The target is a type II toxin-antitoxin system RelE/ParE family toxin from Bacteroidia.

Target sequence: MSGFVLKEIEEIKGSKYDFYKLEIDGNCAFDEFENKICSNKQHLSEFTTLLSYAQHYANGERIPDKKLKPIYLKIKDVSTFEFRSKHLRIYFFCTSSNPDRIIALCGYKNRQKSDISSLTSIVKRYLID

Starting nanobody, numbered sequentially along its chain: QVQLQESGGGLVQAGESLRLSCAASGGVSRINAMGWFRQAPGKEREFVASILVNDGFEYAMDFVKGRFTISRDNSKNTLYLQMNSLKPEDTAVYYCAATGDSDDDDPGEEEFYWGQGTQVTVSS

All structures and binding effects here are computed rather than measured.

The first variant carries F57M. In the starting design, our initial template, Phe57 of CDR2 rests against Thr48, Leu51, Ser52 and Gln55 on a target helix. The mutation is predicted to destabilize the complex. No reliable pose emerges, which suggests that flexible methionine is a poor substitute for a broad, rigid ring on this surface.

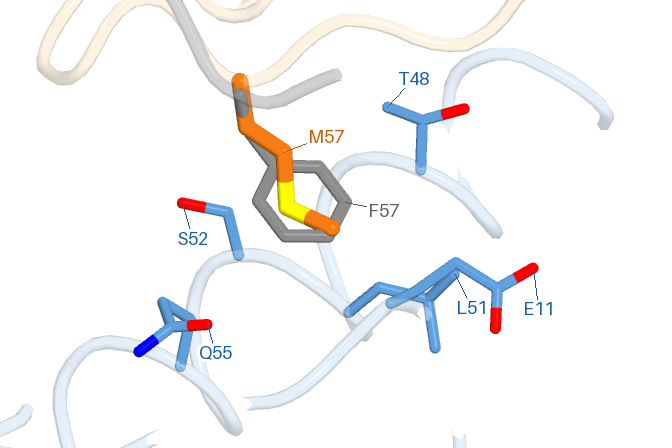
F57M near target Glu11, Thr48, Leu51, Ser52 and Gln55, with the old side chain gray, the new one orange and target residues blue. In every panel, a dashed line is a polar contact in that particular model; the description keeps to bonds found in a majority of the models.

Next come D103N, E109W and F112D, all in CDR3. Asp103 and Glu109 only graze target Lys86 and Gln42, respectively, while Phe112 lies against target Lys41. This variant is a poorer predicted binder, and its placement is uncertain. Losing the ring beside the lysine may matter, but the three effects cannot be separated.

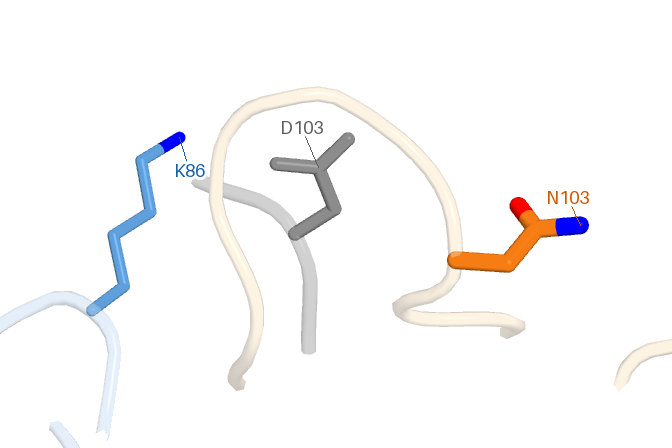
D103N and target Lys86, with the variant laid onto the earlier pose.

Y59D replaces a CDR2 tyrosine that contacts target Glu11, Glu34, Cys38, Phe47 and Leu51 and hydrogen-bonds to Glu34. The result comes out far behind in the prediction, with no dependable pose. Aspartate probably both strips away the ring's packing and brings a negative charge toward the target's glutamates.

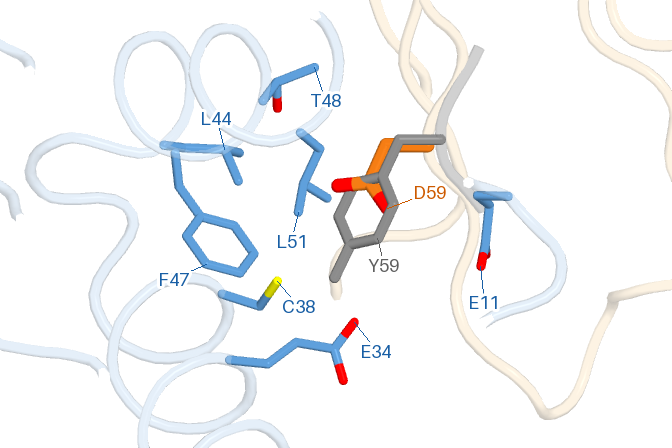
Y59D laid onto the earlier pose, among target Glu11, Glu34, Cys38, Leu44, Phe47, Thr48 and Leu51.

In CDR3, T99R changes a threonine that just brushes target Ser45. The mutation is computed to be unfavorable. The model cannot place this variant with confidence; a long, charged side chain may be hard to fit against the target helix.

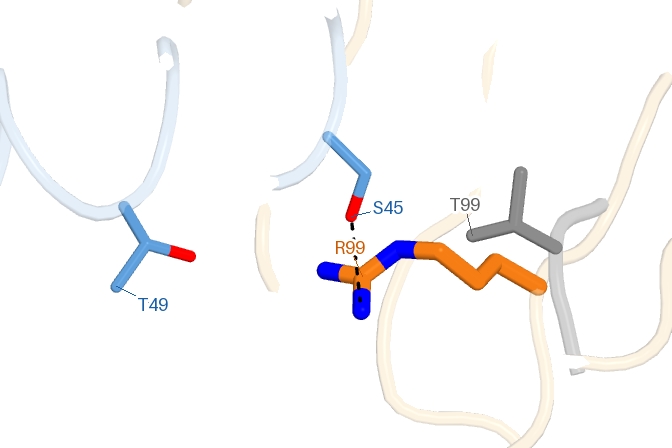
T99R beside target Ser45 and Thr49.

S102G removes the side chain of a CDR3 serine that has no persistent contact with the target. Predicted binding is essentially unchanged. Glycine makes no lasting contact either, so in this template there seems little to lose.

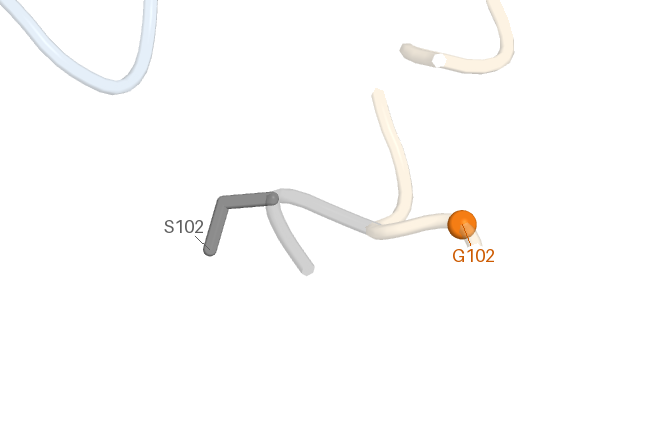
S102G, with the old binder laid onto the new pose and no target residue close enough to draw.

D103E lengthens the CDR3 aspartate that grazes target Lys86. The variant comes out level with the template in the prediction. Glutamate keeps the charge but finds no steady partner, suggesting that the original contact contributes little.

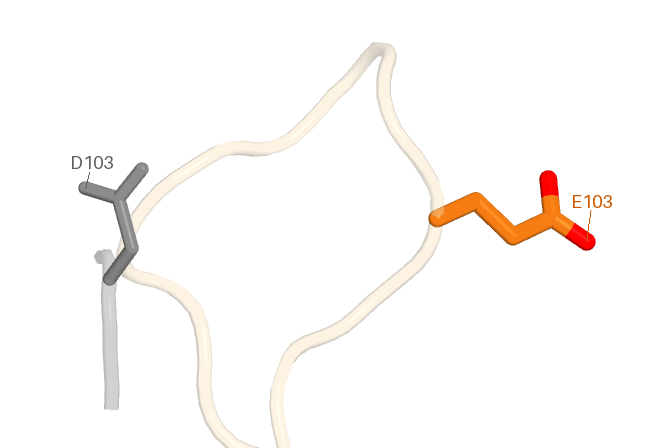
D103E, with the old binder laid onto the new pose and no target residue within drawing range.

With T99I, the nanobody threonine at the edge of target Ser45 becomes isoleucine. This is predicted to stabilize the complex greatly, and the variant becomes the template. Ile99 now sits firmly against Ser45. It keeps threonine's branched shape while adding nonpolar bulk, which plausibly fills a space that arginine's length and charge do not suit.

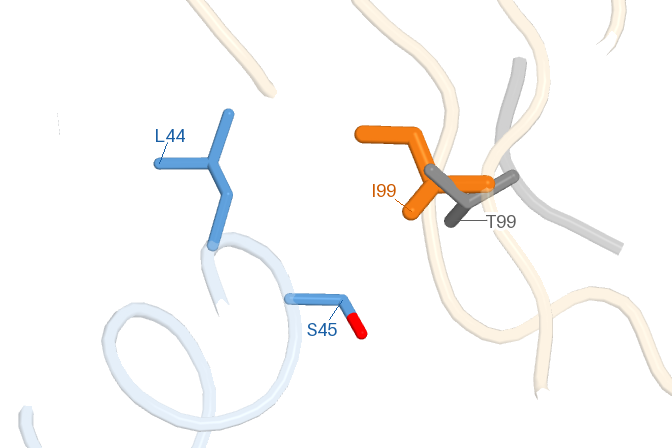
T99I beside target Leu44 and Ser45.

The next variant combines N32Y in CDR1 with D103E and E111Y in CDR3. Asn32 lightly contacts target Ser45, and the other two have no steady partner. Its predicted binding scores far below the template's. Tyr32 lies against Ser45 and hydrogen-bonds to it, Glu103 and Tyr111 stay unengaged, and nanobody Phe57 gains contact with target Glu11. However, the nanobody loses the hydrogen bond from Ser50 to target Thr48 and the packing of Phe112 and Trp114 on target Lys41. A local gain can evidently accompany costlier losses elsewhere, though no single mutation can be blamed.

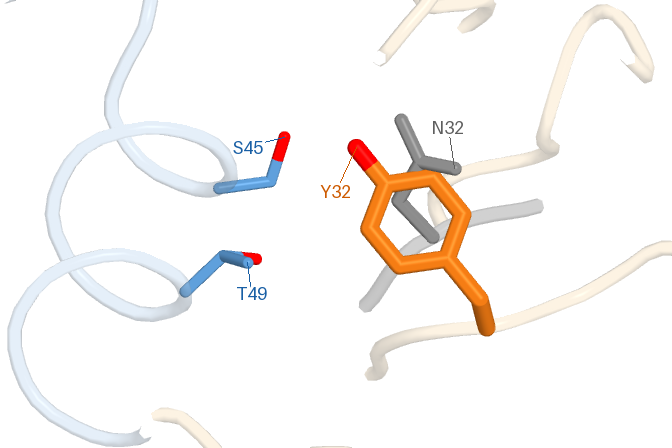
N32Y beside target Ser45 and Thr49.

D105S removes a CDR3 charge that has no stable contact with the target. The computed effect is neutral, so the template stays. Ser105 only skims target Lys86, apparently too lightly to matter.

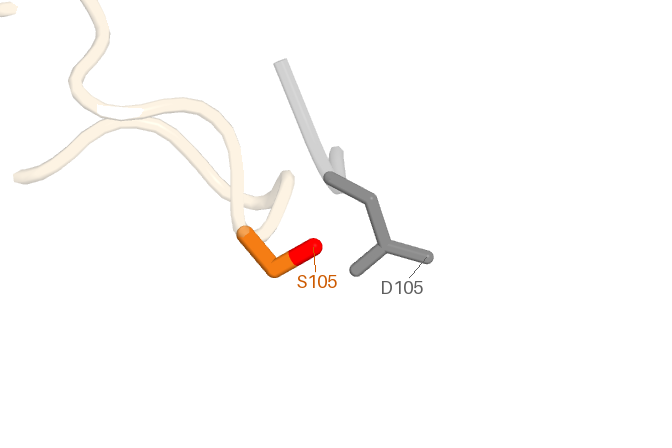
D105S, with the old binder laid onto the new pose and no target residue near enough to show.

Y59I, G108D and E109T are tried together. Nanobody Tyr59 spans the target patch around Glu34 and Phe47, Gly108 hydrogen-bonds through its backbone to target His43, and Glu109 grazes target Gln42. The combination is computed to be strongly unfavorable. Asp108 and Thr109 keep their predecessors' contacts, but Ile59 reaches only target Glu11. Losing the tyrosine's packing and hydrogen bond is the likeliest cause, consistent with Y59D, although this variant does not isolate it.

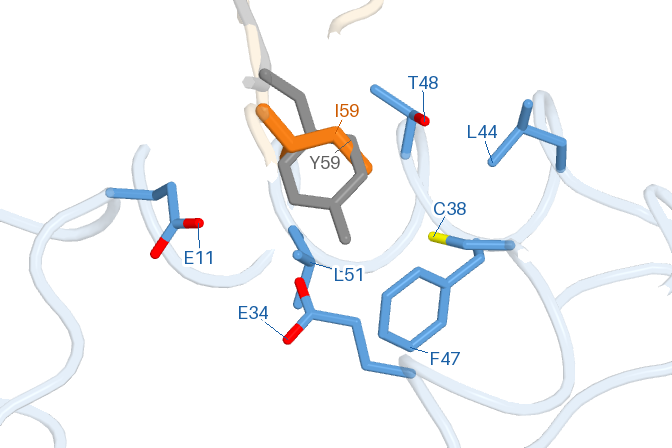
Y59I among target Glu11, Glu34, Cys38, Leu44, Phe47, Thr48 and Leu51.

Another variant pairs A33H in CDR1 with L52T and D55I in CDR2. Ala33 brushes target Ser45, Leu52 leans on target Thr48, and Asp55 hydrogen-bonds to target His56. This is a much poorer predicted binder, and it has no trustworthy pose. Crowding by histidine, reduced nonpolar contact from threonine and isoleucine's inability to hydrogen-bond through its side chain could each contribute.

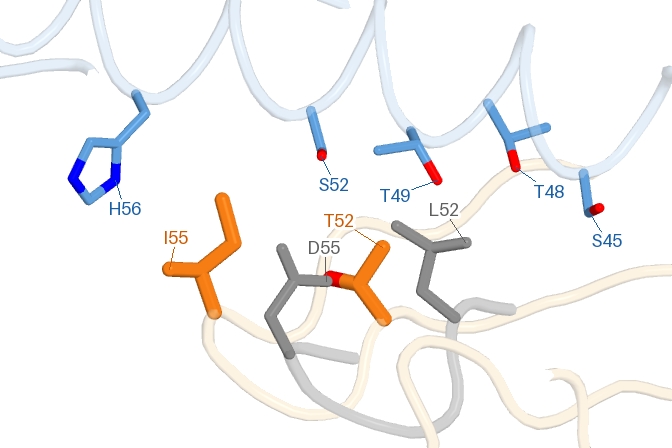
D55I and L52T with target Ser45, Thr48, Thr49, Ser52 and His56.

D105S, E109Y and E111Y replace three acidic CDR3 residues, of which only Glu109 makes even a glancing contact, with target Gln42. The variant comes out ahead in the prediction and becomes the template. Tyr109 lies against Gln42, the Ser105 backbone hydrogen-bonds to target His87, and Tyr111 has no steady partner. Nanobody Ser102 gains hydrogen bonds to target Glu46 and, through its backbone, to Lys86. Framework Arg45 gains a backbone hydrogen bond to target Lys41, while nanobody Trp114 loses contact with that lysine. A less acidic loop may settle more closely on the target. D105S alone was neutral, so the gain probably needs at least one of the tyrosines.

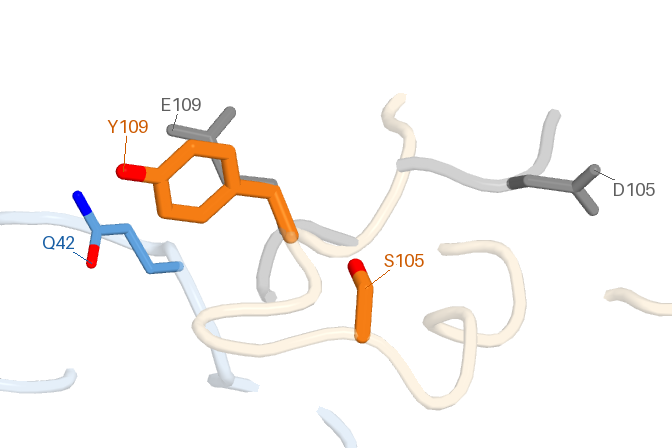
E109Y and D105S, with target Gln42.

I99V trims one carbon from the CDR3 isoleucine, which in this template contacts both target Leu44 and Ser45. The mutation is predicted to destabilize the complex severely. Val99 keeps only Ser45. Nanobody Trp114 regains target Lys41, but the nanobody's Phe37, Arg45 and Ser50 lose their contacts with target Leu44, Lys41 and Thr48, respectively. Valine is about the size of the original threonine, so isoleucine's extra reach, beyond being nonpolar, seems to help seat the wider interface.

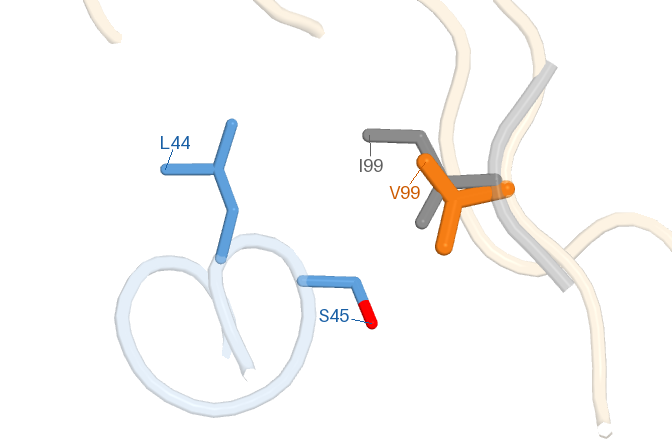
I99V beside target Leu44 and Ser45.

N32Y, S102N and D103E make up the next variant. Nanobody Asn32 brushes target Ser45, Ser102 hydrogen-bonds to target Glu46 and Lys86, and Asp103 skims target Lys86 and His87. In the prediction, it falls far behind. None of the new residues holds a steady contact, and the nanobody's Phe37, Arg45 and Ile99 lose their hold on target Leu44, Lys41 and Ser45, respectively. Ser102 was dispensable earlier but may matter now that it has partners. N32Y and D103E also appeared together in another large predicted loss, so the cause remains open.

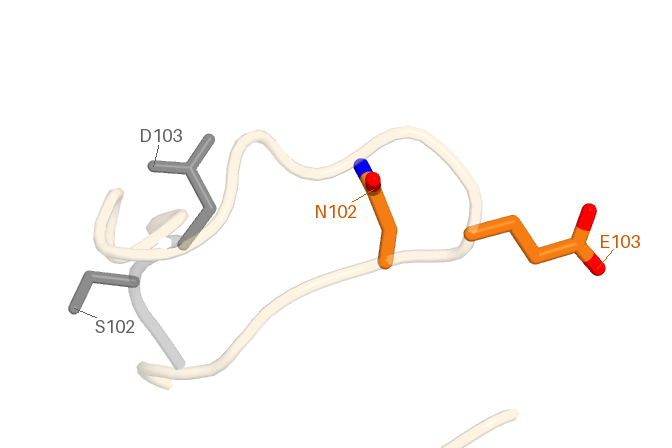
S102N and D103E, with the old binder laid onto the new pose and no target residue close enough to draw.

F57L, Y59F and D103Y alter both CDR2 rings and a CDR3 aspartate. Phe57 covers the target helix from Thr48 to Gln55, Tyr59 covers the neighboring patch and hydrogen-bonds to target Glu34, and Asp103 skims target Lys86 and His87. Together they are computed to be highly unfavorable, and no pose is convincing. Leucine gives up a ring and phenylalanine a hydroxyl, echoing earlier losses at these positions, but the bulky Tyr103 may also contribute.

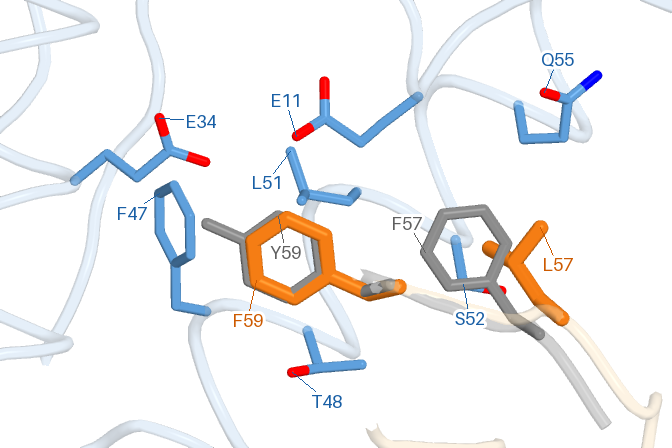
Y59F and F57L with target Glu11, Glu34, Phe47, Thr48, Leu51, Ser52 and Gln55.

The best design overall carries T99I, D105S, E109Y and E111Y. It is a far better predicted binder than the starting nanobody, and its interface is modelled with confidence.

Final sequence: QVQLQESGGGLVQAGESLRLSCAASGGVSRINAMGWFRQAPGKEREFVASILVNDGFEYAMDFVKGRFTISRDNSKNTLYLQMNSLKPEDTAVYYCAAIGDSDDSDPGYEYFYWGQGTQVTVSS

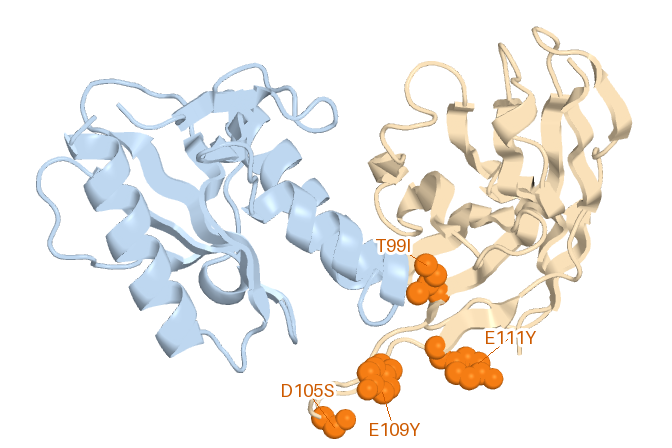
The final complex, with the target pale blue, the binder pale orange and the side chains that differ from the start as orange spheres.

Against this target, the predictions favor aromatic rings in CDR2: Phe57 along the target helix bearing Leu51, and Tyr59 beside target Phe47, where it can hydrogen-bond to Glu34. At binder position 99 they favor isoleucine, which reaches target Leu44 and Ser45, over threonine, valine or arginine. Binder Phe37, Phe47 and Met61 add framework packing across target Cys38, Lys41 and Leu44, and Lys65 pairs with target Glu11, though none of these was varied.

In CDR3, the predictions favor Ser105, Tyr109 and Tyr111 as a set, while some acidic residues keep clear roles. Binder Asp101 and Asp104 form salt bridges with target Lys86, and Glu110 hydrogen-bonds to the target backbone from Leu44 to Glu46, despite the like charge of Glu46. The predictions argue against replacing either CDR2 ring, especially with an acid at position 59, and against shrinking or charging position 99. On weaker evidence from combined mutations, they also discourage adding bulk at binder positions 32 and 33 or disturbing binder Leu52, Asp55, Phe112 and, once it is engaged, Ser102.